The starting design is a minibinder of 88 residues, and its long first helix does most of the work of holding a CBS domain-containing protein from the bacterium Marinomonas. All the structures and binding outcomes described here are computed; none has been measured in a laboratory.

Target sequence: MKAQDIMIKSVICVDIDGRLPDIKKIMENHKFHHLPVTDNGKLVGIISDRDLLRLISPFIDGLSEQPRDLDTLNRVAHQVMTRQPIAVKAETPIEEVLAWFKRVDISCLPVIDEEEQVIGMISWRDLISHATF
Starting design: SNAKEKAIDILIAMEKVRDSFRKRKKKEGLPTSIKMSAKFDEENEKPGIIGKAKNAKQAKKLKKVAEETFISMGIDKKVIKLMTIEVQ

Predicted starting complex, target first:
């Protein structure tokens, strides 16, 4: 069994200049917890909903909006993303995929092709909830 | 977290069980598939593991291989006892 056999293929990616409010909407509308960040289709980073929670105050839409709170809305993906994300290839054995989850504090792995284009995503939560072995 | 570590160990064990049956499929000359899935409740840490097999002979083998694999990996005996094997 390989990464391509267990990956989610319908992956929405965001550009390096994608704005945080648009990224937040994508995550909320699709219930995604992570989005790959791409530069001309090539994987360059990853953003999580936890990254957005750290940067976007829960009070931005609240009773008092300050100029600094609105500056957060102008940030872009490459300013806040995790760079050089760990990724796997379509042919990567599942044993190696699971070893990454065990060895490193990550919750998902982008799957890339030979041109480093994102072709899928693997989440350990999705695996334990939905995967058939 | 502890929940993640338990989930990854279960996933590794399920893959080892699958791999064991892939090697046997080559000897029998017929497609044999097993299905193993789990629901992991992080609040209660009570995964439900369901195996499915084509017939009673395969279900008995699946149960034996899965139990041996889970035990060898140190999976909690309570989790192993909650595993059910169904015939499709």
């Amino acid at each position: 069994m390989k990464a391509q056999d267990i990956m989610i293929k319908s992956v929405i990616c965001v550009d390096i200049d994608g704005r945080l409010p648009d990224i937040k909407k994508i995550m909320e509308n699709h219930k995604f917890h992570h989005l790959p960040v791409t530069d001309n289709g090539k994987l360059v980073g990853i953003i999580s909903d936890r990254d957005l929670l750290r940067l976007i105050s829960p009070f931005i839409d609240g009773l008092s909006e300050q100029p600094r709170d609105l500056d957060t809305l102008n940030r872009v993906a490459h300013q806040v993303m995790t760079r050089q994300p760990i990724a796997v290839k379509a042919e990567t054995p599942i044993e190696e995929v699971l070893a990454w989850f065990k060895r490193v504090d990550i919750s998902c792995l982008p799957v890339i092709d030979e041109e480093e284009q994102v072709i899928g995503m693997i989440s350990w939560r999705d695996l334990i909830s939905h995967a058939t072995f | 977290s502890n929940a993640k570590e338990k989930a990854i160990d279960i996933l590794i064990a399920m893959e080892k069980v699958r791999d064991s049956f892939r090697k046997r499929k080559k000897k029998e000359g017929l497609p044999t598939s097993i299905k193993m899935s789990a629901k992991f409740d992080e609040e209660n840490e009570k995964p439900g593991i369901i195996g499915k097999a084509k017939n009673a002979k395969q279900a008995k083998k699946l149960k034996k291989v899965a139990e041996e694999t889970f035990i060898s990996m140190g999976i909690d005996k309570k989790v192993i006892k909650l595993m059910t094997i169904e015939v499709q």

In the starting model, the binder's first helix sets a row of greasy side chains, Ile8, Ile10, Leu11, Ile12 and Met14, against the target's Leu98, Phe101, Trp124, Leu127, Ile128 and Phe133. Near the start of that helix, the side chain of Lys4 hydrogen-bonds to the target's backbone at Phe101, Val104 and Ile106. Asp9 forms a salt bridge with the target's Lys102, and Glu42, in a loop, forms another with Arg125. Further along the helix, Glu15 lies close to the target's Glu95, a like charge. After the helix, a loop and the first strand bring Lys35, Met36, Ala38 and Phe40 to the target's Thr132, Phe133 and Ile128. Each design below alters the parent sequence, meaning the best design so far, and takes its place only if it is computed to be better.

The first design is I8K/I12Q/E15A, all on the first helix. In the parent sequence Ile8 packs against the target's Phe101, Lys102 and Trp124, Ile12 against Leu98, and Glu15 against Ile94, Glu95 and Phe133. The combination is predicted to be strongly deleterious, and the parent sequence stays. The model gives no trustworthy placement for the new side chains. A likely reason is that Lys8 and Gln12 put polar groups where the target offers mostly greasy surface.

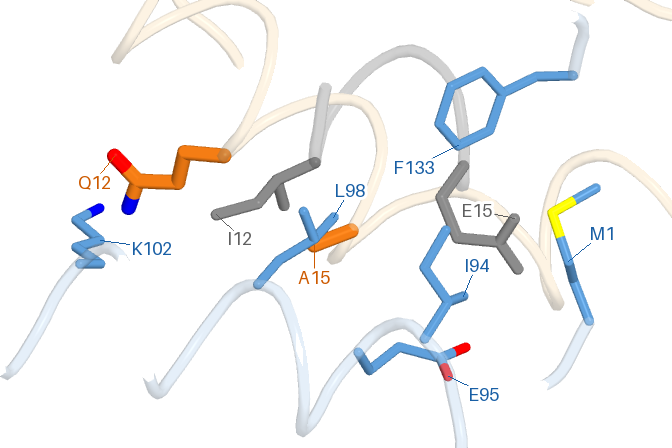
Close-up of E15A and I12Q, laid onto the earlier design's pose, with target residues including Ile94, Glu95, Leu98 and Phe133; the old side chain is gray, the new one orange and the target's residues blue. These views use one predicted model apiece and draw its polar contacts as dashes; the text goes by what most predictions agree on, which may be fewer bonds.

Next comes L11F/E15A/I34F. Leu11 sits in the middle of the helix contact, against the target's Leu98, Leu127, Ile128 and Phe133; Glu15 is as before, and Ile34, in the loop, only grazes Phe133. Computed binding goes down sharply, so the parent sequence is kept. No dependable pose emerges to show where the side chains go. Phe11 may simply be too bulky for the space Leu11 fills, though the three substitutions cannot be separated.

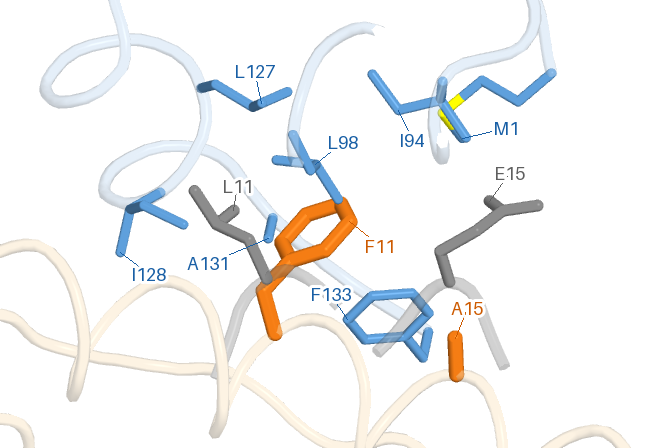
Close-up of L11F and E15A, with target residues including Ile94, Leu98, Leu127, Ile128 and Phe133.

E15Q tests position 15 alone, replacing a charged side chain with a neutral one of similar size. Glu15 packs against the target's Ile94, Glu95 and Phe133 despite the like charge of Glu95. The substitution is predicted to be neutral, and the parent sequence is unchanged. Gln15 keeps the same packing and adds a hydrogen bond to Glu95. Removing the repulsion seems to matter little by itself.

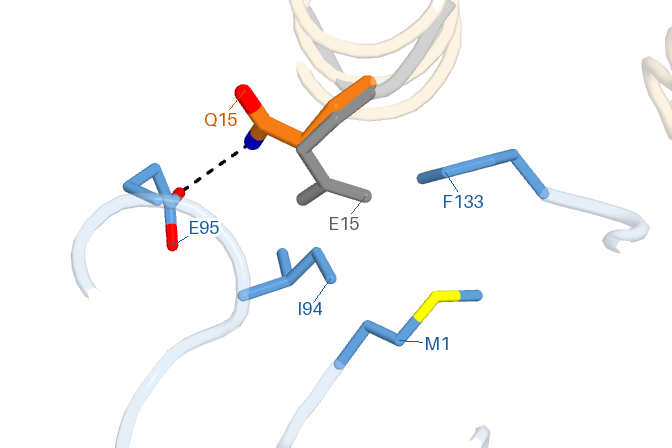
Close-up of E15Q, with the target's Met1, Ile94, Glu95 and Phe133.

M36K/A38N/F40I moves to the loop and first strand. Met36 shares a backbone-to-backbone hydrogen bond with the target's Phe133, while Ala38 and Phe40 both pack against Ile128. The modelled interface deteriorates badly, and the design is dropped. Its contacts cannot be read with any confidence. One plausible cause is polar Asn38 replacing a small nonpolar residue beside Ile128, but any of the three could be responsible.

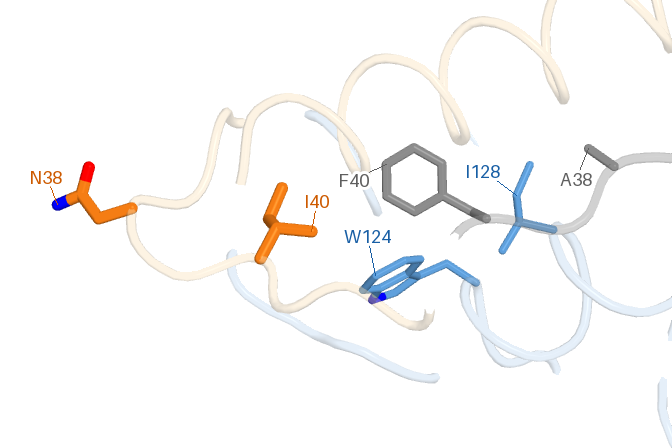
Close-up of A38N and F40I, laid onto the earlier design's pose, with the target's Trp124 and Ile128.

K4Y/A7F/E15M returns to the first helix. Lys4 holds the target's backbone at Phe101, Val104 and Ile106 and packs against Phe101 and Trp124; Ala7 touches Trp124 and Ile128; Glu15 covers Ile94, Glu95 and Phe133. Together the substitutions are computed to be unfavorable, and the parent sequence remains. The binder shifts in its pose. Tyr4 still packs against Trp124 but loses the backbone hydrogen bonds, Phe7 keeps Ala7's partners, and Met15 moves to His130 and Ala131. Leu11 also gives up Leu98 and Phe133. Losing the lysine's hydrogen bonds probably contributes.

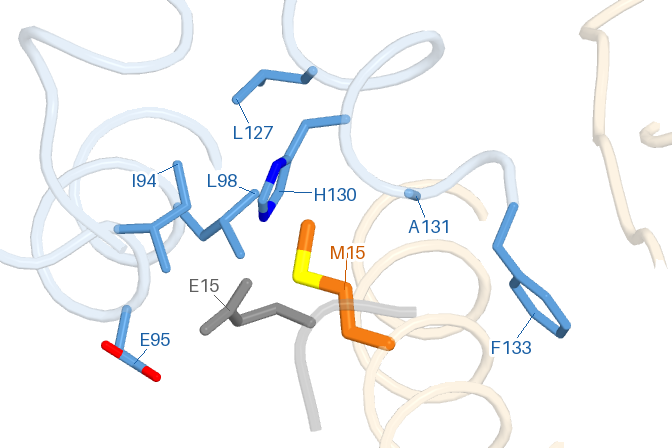
Close-up of E15M, with target residues including Ile94, Glu95, His130, Ala131 and Phe133.

A7F/K35R/F40T combines a larger side chain on the helix with changes in the loop and strand. Ala7 packs against the target's Trp124 and Ile128, Lys35 against Thr132, and Phe40 against Ile128. This one is predicted to be highly deleterious, leaving the parent sequence in place. The model does not settle on a reliable arrangement. Thr40 is smaller and more polar than Phe40, so it may cover Ile128 poorly, but the blame cannot be assigned.

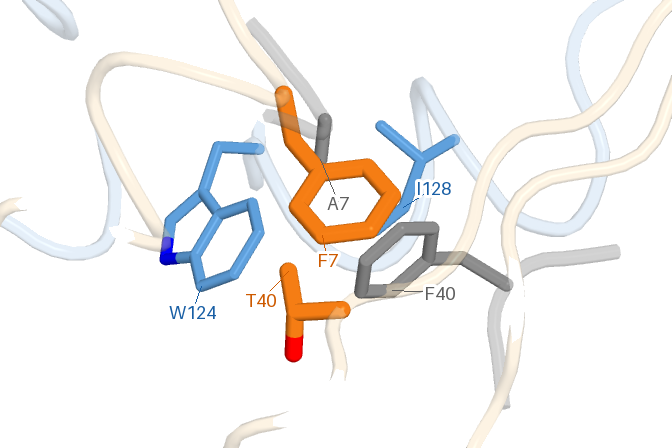
Close-up of A7F and F40T, with the target's Trp124 and Ile128.

F40E changes that strand position alone. Phe40 gives the target's Ile128 an aromatic partner. Computed binding falls steeply, and the parent sequence holds. Again the new side chain has no pose worth interpreting. Here the effect does belong to one substitution: a negative charge is likely a poor replacement for an aromatic ring next to a greasy isoleucine.

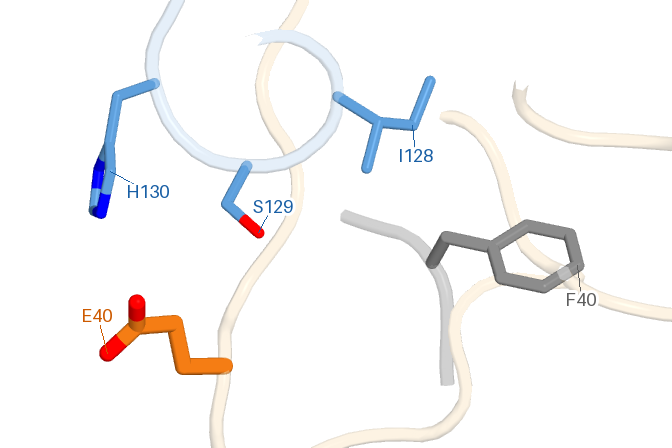
Close-up of F40E, laid onto the earlier design's pose, with the target's Ile128, Ser129 and His130.

E15K reverses the charge at position 15, where Glu15 packs against Ile94, Glu95 and Phe133 with its like charge near Glu95. The substitution is predicted to be beneficial, and E15K becomes the new parent sequence. Lys15 still packs against Ile94 and Phe133 and now forms a salt bridge with Glu95, so swapping repulsion for attraction is the likely gain. Elsewhere, Pro47 picks up Ile128, while Lys4 loses its packing on Phe101, Ile8 loses Trp124 and Arg18 loses Met1.

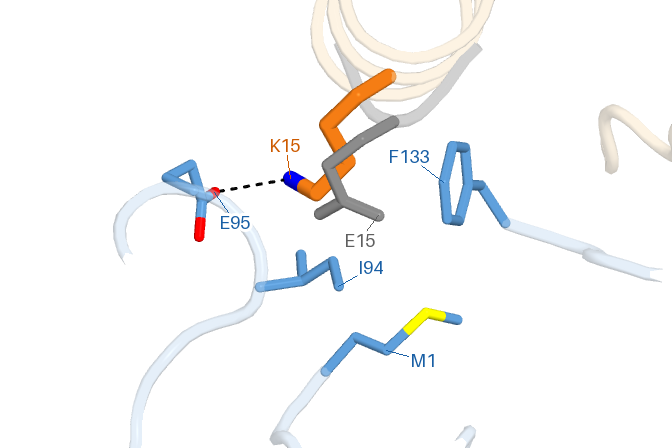
Close-up of E15K, with the target's Met1, Ile94, Glu95 and Phe133.

I10V/L11Y/F40I now builds on the Lys15 parent. There, Ile10 packs against the target's Ile128, Leu11 against Leu98, Leu127, Ile128 and Phe133, and Phe40 against Ser129. The modelled interface deteriorates, so Lys15 alone stays the parent sequence. Val10 has no steady contact, perhaps because it is smaller than isoleucine. Tyr11 trades Phe133 for Ile94 and Ala131, and Ile40 reaches Trp124, Arg125 and Ile128. Yet Lys15 loses its packing on Ile94 and Phe133, and Lys35 loses Thr132.

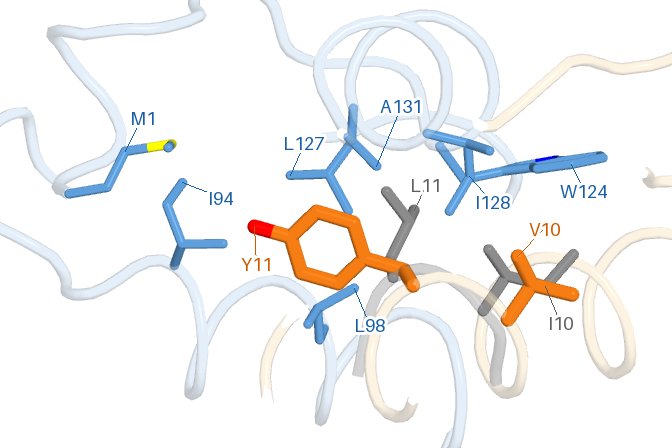
Close-up of L11Y and I10V, with target residues including Ile94, Leu98, Trp124, Leu127 and Ile128.

K15T/K35L/M36R replaces the new lysine on the helix and two loop residues. Lys15 has its salt bridge with Glu95 and its packing on Ile94 and Phe133, Lys35 packs against Thr132, and Met36 has its backbone pairing with Phe133. The set is computed to be very unfavorable and is not carried forward. No clear binding arrangement comes out of the model. Thr15 is short and uncharged, so it cannot keep the salt bridge, which may be part of the cost.

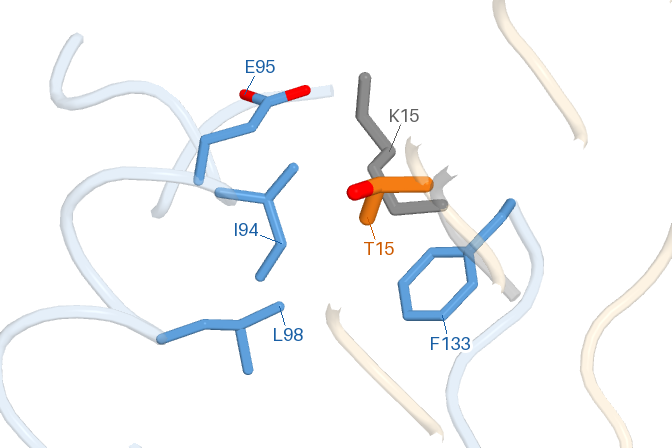
Close-up of K15T, with the target's Ile94, Glu95, Leu98 and Phe133.

A38R places a long, charged side chain on the first strand. Ala38 packs against the target's Ile128 and pairs backbone to backbone with Ala131. By itself the substitution is predicted to be deleterious, and the parent sequence stands. Arg38 keeps both contacts, adds packing on His130 and hydrogen-bonds through its side chain to the backbone of Ile128. Its bulk may disturb the neighbors, though: Ala7 loses Trp124, Ile8 loses Lys102 and Ile10 loses Ile128, while Lys4 gains Phe101 and Ile8 gains Leu98.

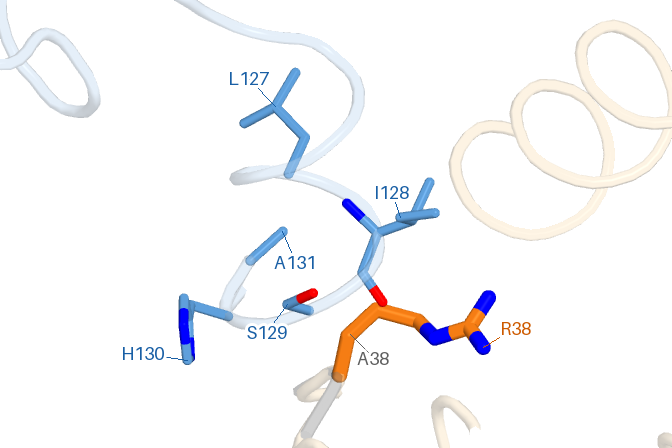
Close-up of A38R, with target residues including Ile128, Ser129, His130 and Ala131.

K4N isolates the first of the helix's key polar positions. Lys4 hydrogen-bonds to the target's backbone at Phe101, Val104 and Ile106 and packs against Trp124. Computed binding drops a long way, and the lysine is retained. The model offers no credible new contacts. Asn4 is shorter and uncharged, so it probably cannot reach the same backbone groups.

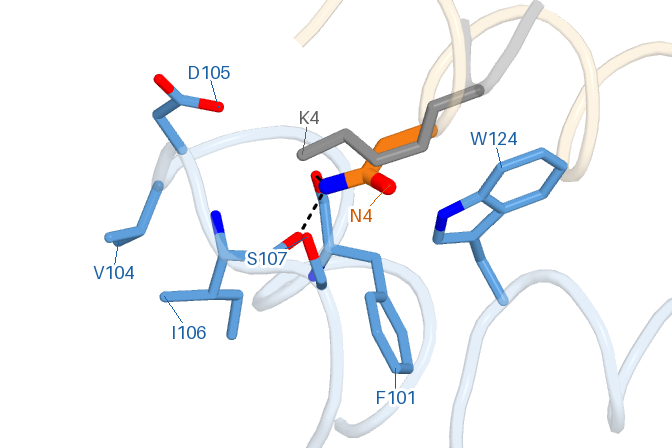
Close-up of K4N, with target residues including Phe101, Val104, Ile106 and Trp124.

K4Q/M36A/A38K revisits three positions at once. Lys4 makes those same hydrogen bonds, Met36 pairs with Phe133 through its backbone, and Ala38 packs against Ile128 and pairs with Ala131. The modelled interface again suffers a large loss, and nothing is carried forward. Where the altered residues end up remains unclear. Gln4 stays polar but is shorter than lysine and has no charge, a likely handicap, although its share of the loss is unknown.

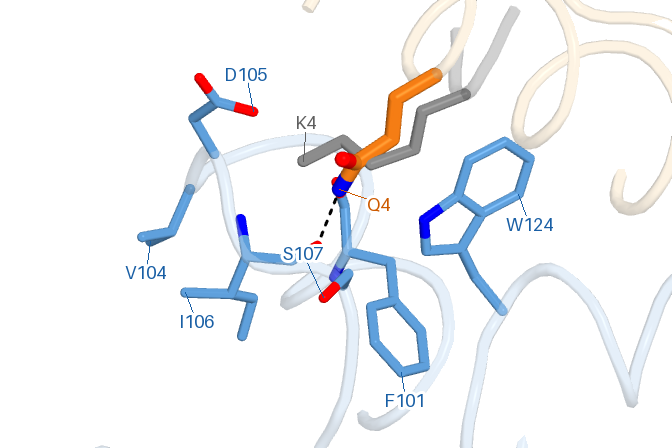
Close-up of K4Q, with target residues including Phe101, Val104, Ile106 and Trp124.

K35A trims a loop side chain that packs against the target's Thr132. The change is computed to be unfavorable, so Lys35 remains. Ala35 makes only marginal contact with Thr132 and Phe133, and nearby Ser37 loses its hydrogen bond to Thr132. The short alanine presumably covers too little of this surface.

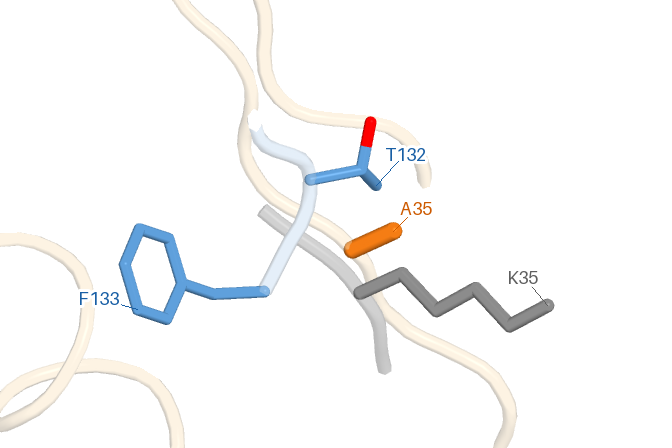
Close-up of K35A, with the target's Thr132 and Phe133.

A3P/I8V/A38V makes modest changes in size on the helix and strand. Ala3 lies only at the edge of Trp124, Ile8 packs against Phe101 and Lys102, and Ala38 has Ile128 and its backbone pairing with Ala131. Together they are predicted to be deleterious, and the parent sequence continues. Pro3 has no lasting contact; Val8 packs against Leu98 and Lys102 but not Phe101, perhaps because it is smaller; Val38 keeps its partners and packs on Ala131. Met14 gains Ala131 and Thr132, but Ile10 loses Ile128, and Leu11 and Lys15 both lose Phe133.

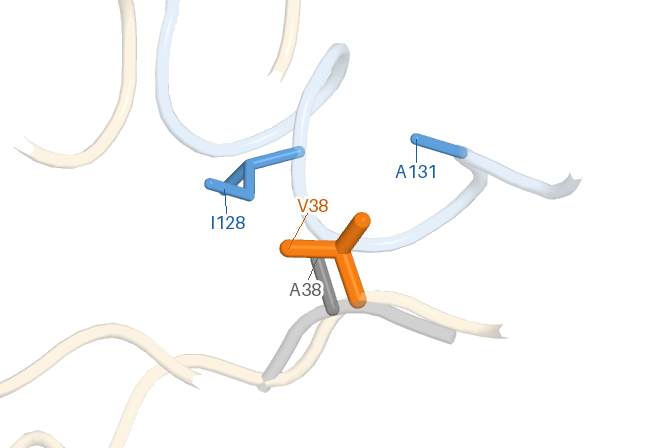
Close-up of A38V, with the old binder laid onto the new pose, and the target's Ile128 and Ala131.

A38N tests asparagine alone at the strand position that packs against Ile128 and pairs with Ala131. Computed binding goes down, and Ala38 is kept. Asn38 only skims Ser129 and His130, losing both former contacts; a polar side chain is probably a poor match for Ile128. Lys4 gains Phe101, Ile8 gains Leu98 and Phe40 gains Ile128, but Ile10 and Pro47 lose Ile128, and Ser37 loses its packing on Thr132.

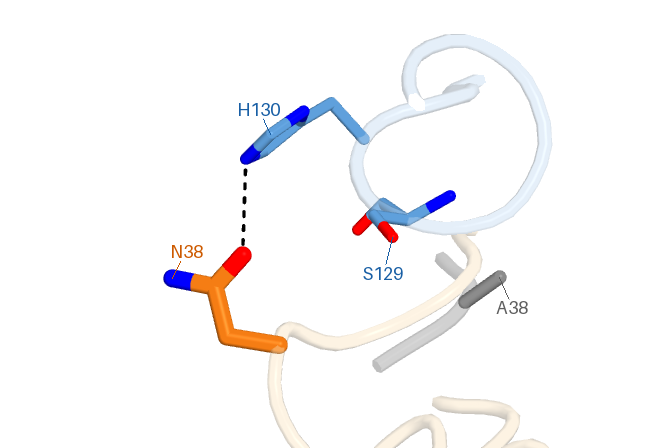
Close-up of A38N, with the old binder laid onto the new pose, and the target's Ser129 and His130.

K4I/S37F/K39T pairs a helix substitution with two on the first strand. Lys4 has its backbone hydrogen bonds and Trp124, Ser37 hydrogen-bonds to and packs against Thr132, and Lys39 lies at the fringe of Ile128 and Ser129. The outcome is predicted to be severely deleterious, and the parent sequence survives. The modelled complex is too uncertain to interpret. Ile4 has no polar group in its side chain to replace the lysine's hydrogen bonds, which is a probable factor.

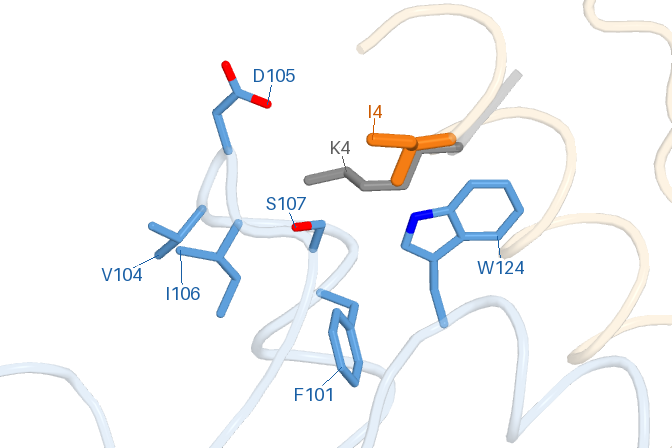
Close-up of K4I, with target residues including Phe101, Val104, Ile106 and Trp124.

K15E/D19P/Q58E restores the original glutamate at position 15 and changes two other sites. Lys15 has its salt bridge with Glu95 and packs against Ile94 and Phe133; Asp19, later on the same helix, is a like charge near Glu95; Gln58, in the second helix, has no steady target contact. The combination is computed to be favorable and becomes the parent sequence. Glu15 packs against Ile94 and sits near Glu95 again, while Pro19 and Glu58 make no steady contact. Lys4 regains Phe101, Ile8 regains Trp124 and Met14 gains Ala131, although Leu11 loses Phe133 and Ser37 loses Thr132. Removing Asp19's negative charge may help, but the contacts do not isolate a cause.

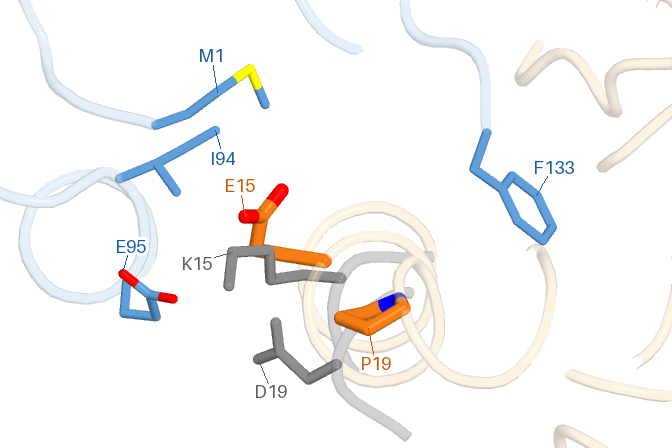
Close-up of K15E and D19P, with the target's Met1, Ile94, Glu95 and Phe133.

That last design is the overall best, and it is computed to be far better than the starting design. With Glu15 restored, it differs from the start only by D19P and Q58E.

Final design: SNAKEKAIDILIAMEKVRPSFRKRKKKEGLPTSIKMSAKFDEENEKPGIIGKAKNAKEAKKLKKVAEETFISMGIDKKVIKLMTIEVQ

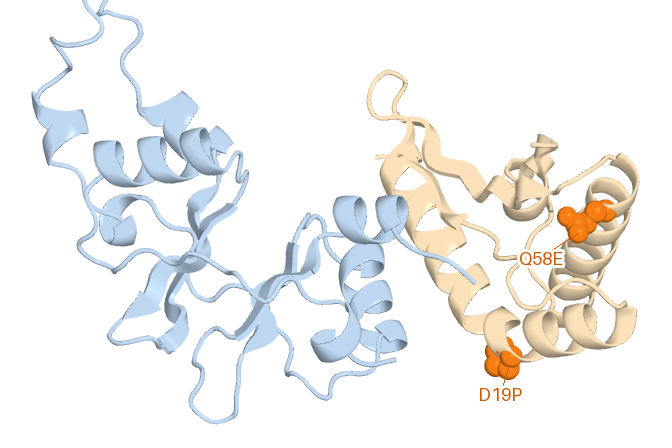
The whole final complex, with the target pale blue, the binder pale orange and the side chains that differ from the starting design shown as orange spheres.

What the predictions favor is a greasy first helix with a few well-placed polar anchors. Lys4 is the clearest anchor: Asn alone is very costly, and Tyr, Gln and Ile all appear in losing combinations. This site wants a long, positively charged side chain that can reach the target's backbone at Phe101, Val104 and Ile106. Ile8, Ile10, Leu11 and Ile12 suit the surface formed by Leu98, Phe101, Trp124, Leu127 and Ile128; polar or differently sized replacements there fare poorly, though always alongside other changes.

On the first strand, position 40 favors an aromatic side chain, and a negative charge there is best avoided. Position 38 favors small, nonpolar alanine, since Arg and Asn each do worse alone. In the loop, Lys35 is worth keeping for its cover of Thr132, as alanine is too little. Changes to Met36 appear only in losing combinations, so its own importance is unsettled.

Position 15, facing Glu95, is more forgiving. Gln matches Glu, and Lys improves on it, yet Glu returns in the best design alongside D19P and Q58E. A long polar side chain seems suitable, but its best charge may depend on the rest of the binder. Whether Pro19, Glu58 or both bring the final predicted gain remains open until each is tested alone.